User: What is the target, and what is its binding site like?

Model: It is a 4Fe-4S dicluster domain-containing protein from Methanocrinis, possibly just one domain of it. The site is mostly helical, with some loop and strand, and mixes nonpolar side chains with polar and charged ones.

User: Here is the target sequence: MIRVDPRLCIGCLSCSNVCPSQNILRTETAEERRIRWKRCREECDLCVELCPTEALTLVPIDESAPEPEVSFPLAGCRICGRRYAPEPMLRRVEAALPKSQTSEWVWDCPACRRRAEAERTTAETVAARRRRRV

And here is the starting binder, a nanobody: QVQLQESGGGLVQAGGSLRLSCAASGTILFFALWGWYRQAPGKERELVASIILNRFPLYADSVKGRFTISRDNAKNTVYLQMNSLKPEDTAVYYCAVKDLLGPDPGPNPDYWGQGTQVTVSS

Structure prediction before any mutation:
Amino acid sequence: MIRVDPRLCIGCLSCSNVCPSQNILRTETAEERRIRWKRCREECDLCVELCPTEALTLVPIDESAPEPEVSFPLAGCRICGRRYAPEPMLRRVEAALPKSQTSEWVWDCPACRRRAEAERTTAETVAARRRRRV
Amino acid sequence: QVQLQESGGGLVQAGGSLRLSCAASGTILFFALWGWYRQAPGKERELVASIILNRFPLYADSVKGRFTISRDNAKNTVYLQMNSLKPEDTAVYYCAVKDLLGPDPGPNPDYWGQGTQVTVSS
């Protein structure tokens, strides 16, 4: 079974997405993300290998211990206020970005980032059409 | 808003090598799980390799030691180096990505490429 260090876990769900047995459960509301690791009886360490913060450890199965669970409040988008990701996750991404990239986009949710990109592309297209007209 | 284009597939003799590339365009994904999947005729699509934060690769047991996944952030491109190829590696190979900051944190990738054929002859 999995032991989780809640000080290292950032709530990224990498482990849930890679688990072939679907033993890592998530529940998400508008305000928080919860992750629960069911007792796994498989000889498998994919979730441990993929964890970017090394928060997970394989330990012997203990039927009397509660299944590990962590929860994270979701951080709000700087533009629209919609909560989209745990703050520790966003800080990990920000710290990993090359100095040549702006870190400001980390705090904009994916929907707002996509909309800003689409608006820029549309404006460029309209400007190009105007230049071609006589 | 993310488009994936695979390249580098083809016909190769057993024991040979190929390097697959997956160029991503559109929105830059800051926290994503990149993967290569393959589907042989009559079989289900299976995960071959994945990578997160350019440094945490994961491989299917059938390809460990032969395949290497890597990512180049500057080119927004993911690679699969395939060495010591076997006829059982014959499949359509797909690049896929999951936006881990996206609104749907489920296990299914958010974006798929169209696939590239790899054929390994004996």

How should I read the results?

Model: All structures and changes in binding here are computed predictions, not measurements. Residues are numbered sequentially along each chain, without an antibody numbering scheme. Each mutant adds one substitution to the running best, initially the starting design, and is compared with it.

User: The binder's L53, in CDR2, grazes target P52 and R92. Is the L53->F mutant a weaker or stronger partner?

Model: Weaker, the prediction says. No reliable pose emerges, so its contacts are unknown. A rigid aromatic ring may fit this spot less well than leucine.

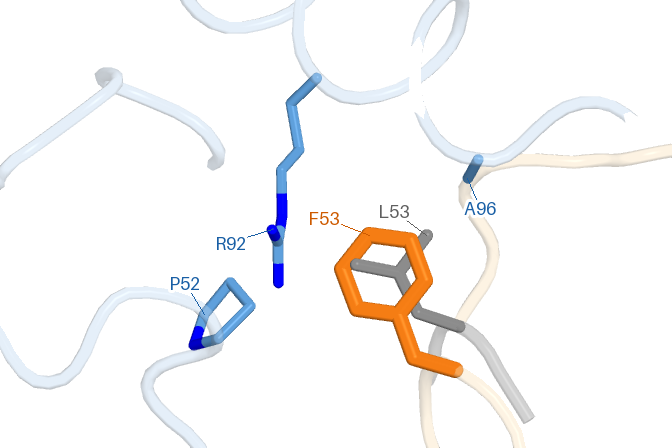
L53->F beside target P52, R92 and A96, with the old side chain gray, the new one orange and target residues blue. Dashes in these pictures mark polar contacts in a single prediction; the text counts only contacts that most of the models share.

User: In CDR3, L101 rests against target M89 and L90. Would L101->F tighten or loosen the grip?

Model: Loosen it, as modelled, and the binder's placement becomes uncertain. Phenylalanine is also hydrophobic, so this helical patch probably selects for shape too.

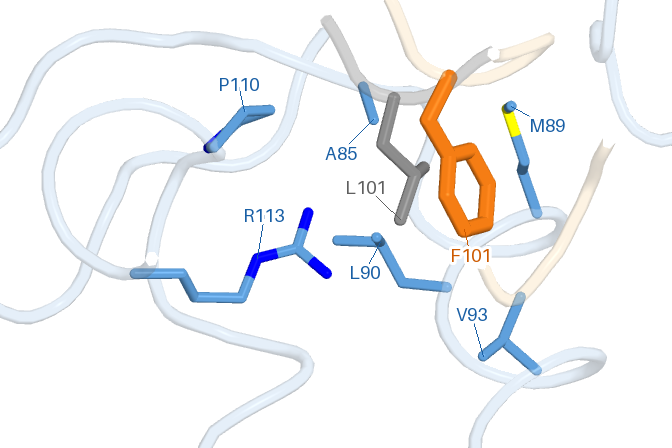
L101->F with target M89, L90, V93 and nearby residues.

User: G106, also in CDR3, brushes target N17 and R26. Does binding get worse or better with G106->D?

Model: Most likely neither, by the prediction, so it is not kept. The aspartate only brushes the same residues, forming no salt bridge with R26. The binder's K98 now lies near that like-charged arginine, while binder L101 loses target L90 and binder P105 loses R26.

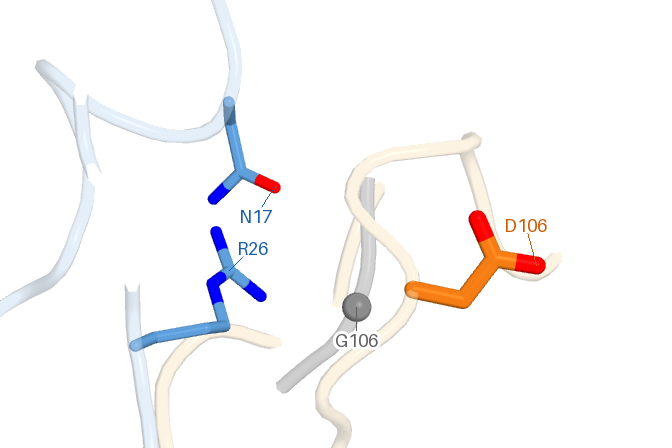
G106->D with target N17 and R26.

User: CDR3's L100 lightly touches target C12, S14, N17 and M89. Should L100->H bind worse than the running best?

Model: Yes, it is predicted to bind worse, with no dependable pose. Even these light contacts may rely on leucine's shape, which a polar ring cannot copy.

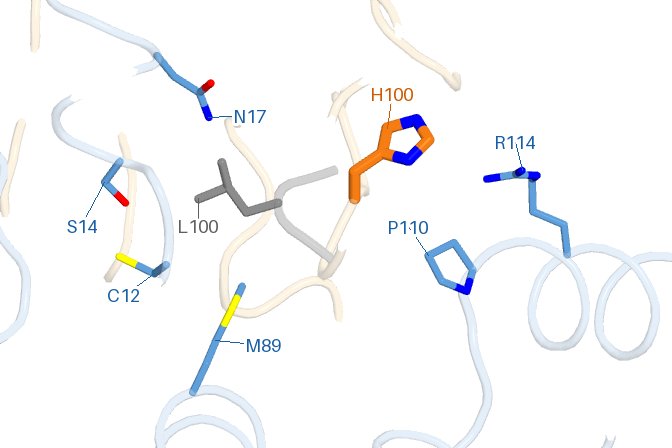
L100->H with target C12, S14, N17, M89 and nearby residues.

User: G26 in CDR1 just reaches target E117. How does G26->Y fare against the running best?

Model: It is computed to fare worse, and its position on the target is unresolved. So faint a contact explains little, though the loop may need glycine's flexibility.

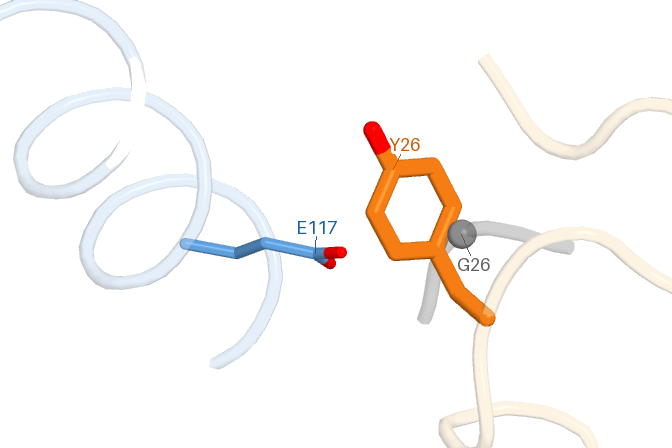
G26->Y near target E117, with the mutant laid onto the earlier design's pose.

User: G102 in CDR3 skims target P110. Will the target be bound less tightly after G102->M?

Model: Yes, less tightly, in the prediction, which yields no trustworthy arrangement. There may be little room for a side chain here, or the loop may need a bend that glycine allows.

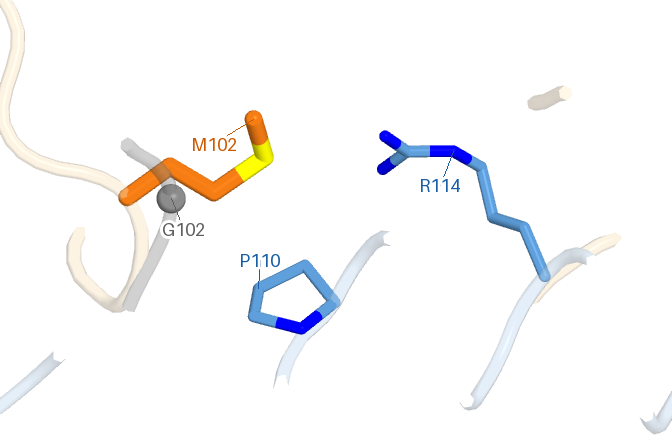
G102->M with target P110 and R114.

User: CDR2's L58 sits against target V18, L46 and L50. Is the L58->V mutant a weaker or stronger partner?

Model: Much stronger, it appears from the model, and it becomes the running best. Valine keeps L46 and L50, trading V18 for E49. Elsewhere, binder L33 gains target N17, binder F56 gains target L50, and binder K64 forms a salt bridge with target D45. The shorter side chain plausibly lets this whole face settle better while staying hydrophobic.

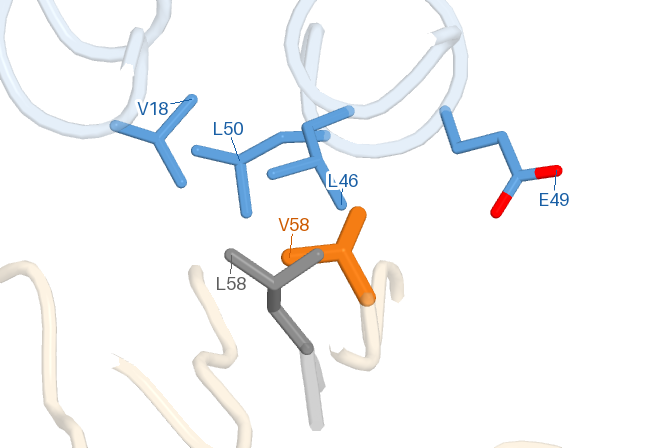
L58->V with target V18, L46, E49 and L50.

User: With V58 in place, G102 still skims target P110. Would G102->S tighten or loosen the grip?

Model: Loosen it greatly, the calculation suggests, leaving no clear binding mode. Since small serine and long methionine both set the design back, glycine's backbone freedom or lack of a side chain probably matters.

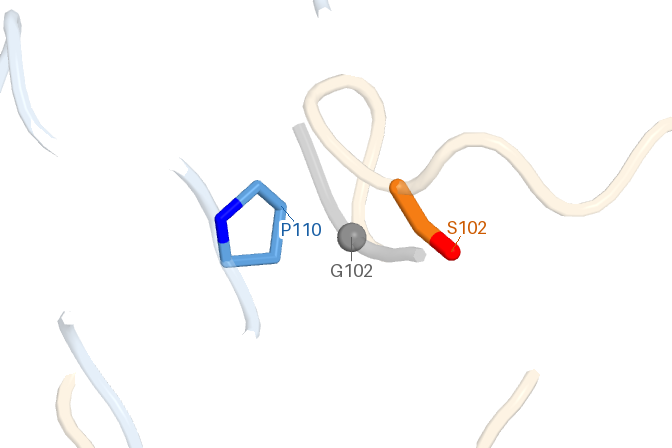
G102->S with target P110.

User: A32 in CDR1 makes no lasting contact with the target. Does binding get worse or better with A32->Y?

Model: Worse, most likely, going by the model. Tyrosine makes no lasting contact either, but the binder adopts a different pose. Direct contacts don't explain this; the bulky ring may disturb the binder's own loops.

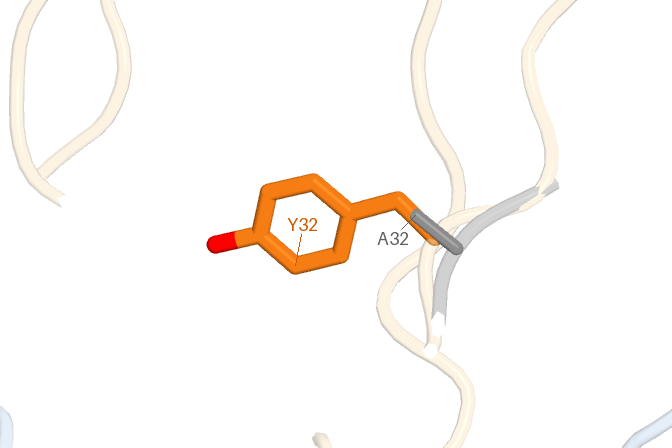
A32->Y with the old binder laid onto the new pose, and no target residue close enough to draw.

User: L101 now leans on target M89 and V93. Should L101->V bind worse than the running best?

Model: Yes, it is expected to bind far worse, and no convincing pose is found. Valine may fall short of the helix that leucine reaches. With phenylalanine also unfavorable, the fit looks specific.

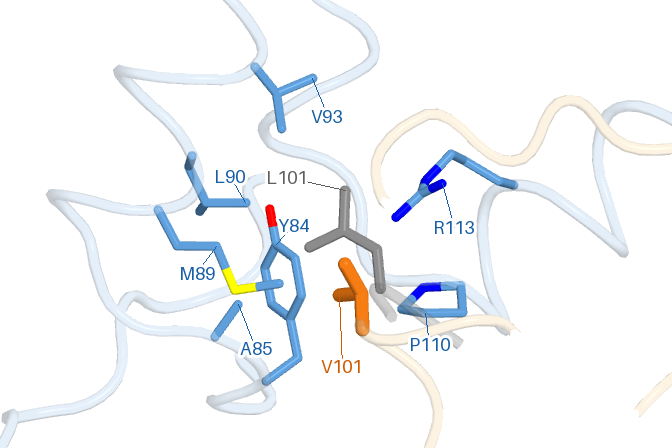
L101->V with target M89, L90, V93 and nearby residues.

User: L100 now nestles against target S14. How does L100->V fare against the running best?

Model: It fares much worse in the prediction, without a settled pose. Valine is nonpolar, unlike histidine, so the shared problem is probably the loss of leucine's shape.

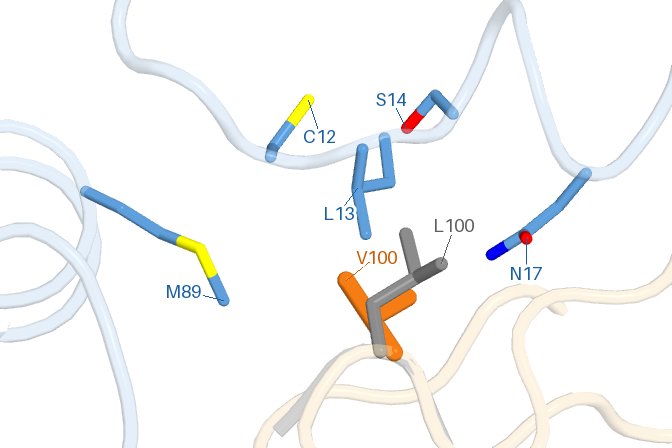
L100->V with target C12, L13, S14, N17 and M89.

User: L53 now lies against target P52. Will the target be bound less tightly after L53->K?

Model: Yes, far less tightly, as computed, and the docking is uncertain. Lysine might be repelled by target R92, but neutral phenylalanine is also unfavorable, so leucine's fit against the proline may be the common factor.

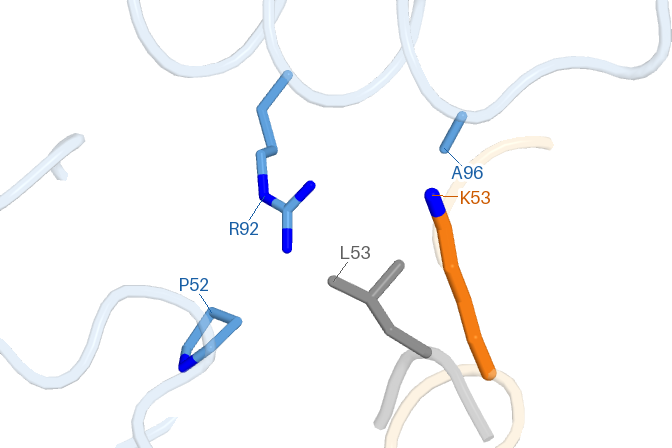
L53->K near target P52, R92 and A96, with the mutant laid onto the earlier design's pose.

User: Returning to L100, against target S14, is the L100->I mutant a weaker or stronger partner?

Model: Much weaker, by the prediction, with no reliable placement. Isoleucine matches leucine's size but branches closer to the backbone. Alongside histidine and valine, that points to a need for leucine's particular geometry.

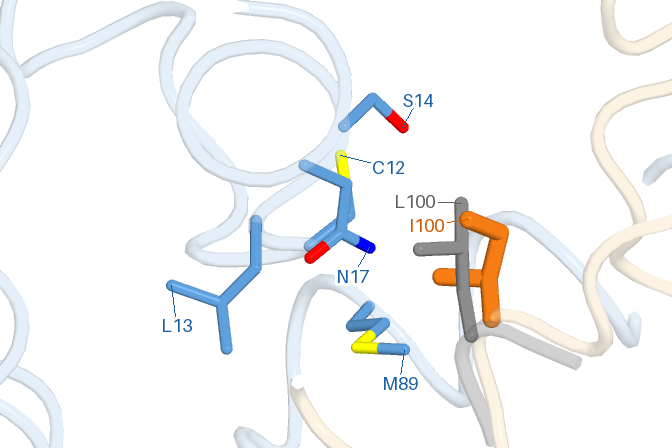
L100->I with target C12, L13, S14, N17 and M89.

User: Take L101 again, on target M89 and V93. Would L101->P tighten or loosen the grip?

Model: Loosen it sharply, as modelled, and the pose is left in doubt. Proline likely gives up leucine's reach toward the helix, and it may also distort CDR3 by constraining the backbone.

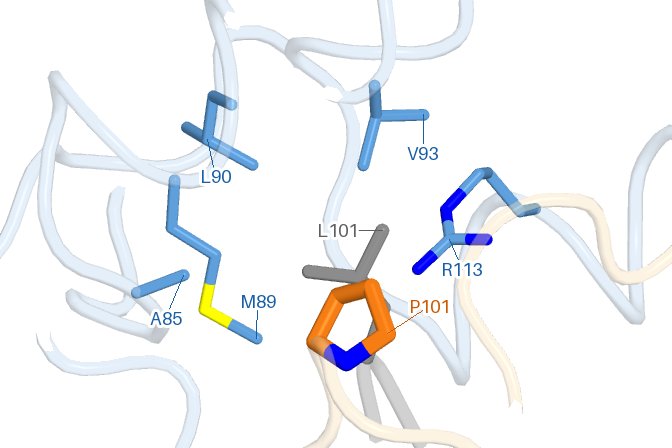
L101->P with target A85, M89, L90, V93 and R113.

User: The binder's S50, in CDR2, only grazes target V18 and L50. Does binding get worse or better with S50->I?

Model: Better, the model suggests, so this mutant, carrying V58 too, becomes the running best. Isoleucine packs against both residues, probably because a larger nonpolar side chain covers them better than serine's hydroxyl. Binder I28, F30 and P105 gain target W105, R113 and L13, respectively. Binder F31 loses target I10, and the salt bridge from binder K64 to target D45 disappears, so that bridge seems dispensable.

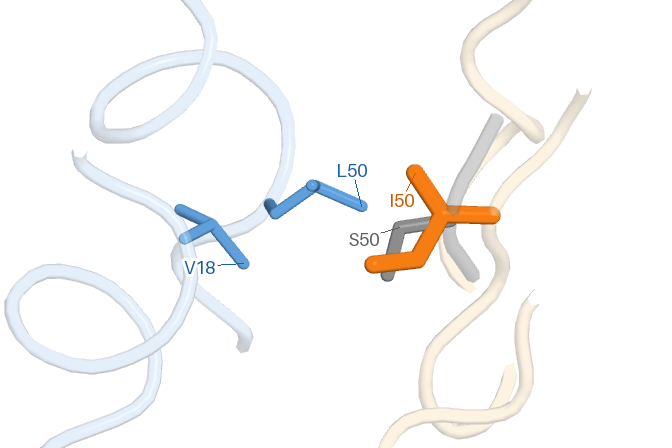
S50->I with target V18 and L50.

User: In this design, L101 contacts target M89, L90 and V93. Should L101->A bind worse than the running best?

Model: Yes, far worse, by the prediction, and no credible pose remains. A methyl group presumably leaves the patch uncovered. Larger, smaller and more rigid replacements all fall behind, suggesting a close match to leucine.

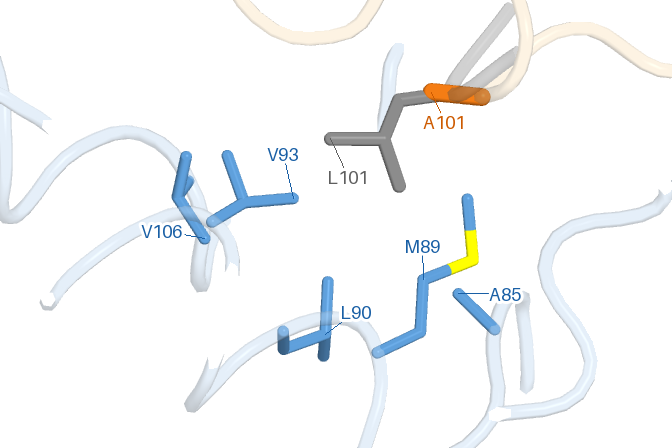
L101->A near target M89, L90 and V93, with the mutant laid onto the earlier design's pose.

User: R55 in CDR2 starts out near the like-charged target R92, but now has no persistent contact. How does R55->W fare against the running best?

Model: It is predicted to fare far worse, with no well-defined pose. The contacts offer no explanation, though tryptophan's bulk could crowd the interface or reshape CDR2.

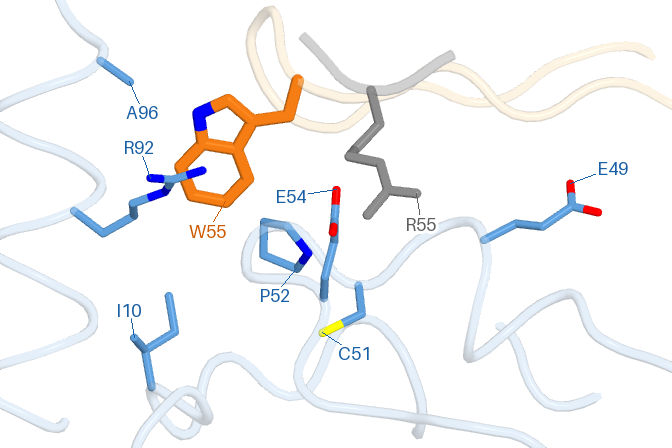
R55->W with target E49, P52, E54, R92 and nearby residues.

User: CDR1's F31 presses against target C12, M89 and V93. Will the target be bound less tightly after F31->I?

Model: Yes, much less tightly, as computed, and the binder cannot be placed with confidence. The broad ring probably spans the target's loop and helix in a way isoleucine cannot.

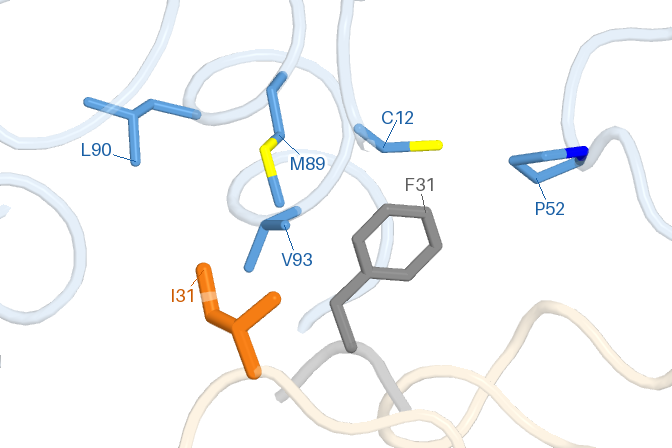
F31->I with target C12, P52, M89, L90 and V93.

User: Which design comes out best overall?

Model: The one carrying L58->V and S50->I. It is predicted to bind far better than the start, with moderate confidence in its modelled interface. Its sequence is: QVQLQESGGGLVQAGGSLRLSCAASGTILFFALWGWYRQAPGKERELVAIIILNRFPVYADSVKGRFTISRDNAKNTVYLQMNSLKPEDTAVYYCAVKDLLGPDPGPNPDYWGQGTQVTVSS

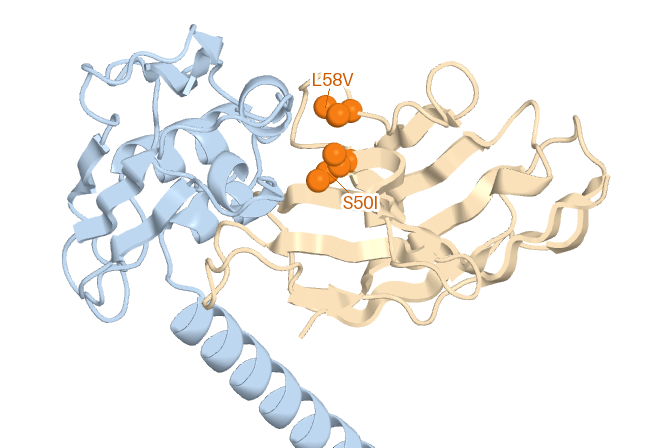
The whole final complex, with the target pale blue, the binder pale orange and the side chains that differ from the start as orange spheres.

User: So what does this target want from a binder?

Model: The predictions favor well-fitted hydrophobic side chains on two patches. Around target V18, L46 and L50, they favor isoleucine at binder position 50 and compact valine at 58, with binder I52 alongside. On the target helix bearing M89, L90 and V93, they favor leucine at binder position 101 and the aromatic ring of F31.

They also favor keeping binder L100 against target L13 and S14, leucine at 53 and glycine at 102. Binder I28 and F30 cover target W105, and binder L33, K98, P103 and P105 add further contacts, but these positions are untested.

The predictions argue against bulky aromatics at binder positions 26, 32, 53, 55 and 101, and against treating hydrophobic residues as interchangeable: even isoleucine for leucine at 100 is costly. Adding an acid at binder position 106, near target R26, brings no predicted benefit.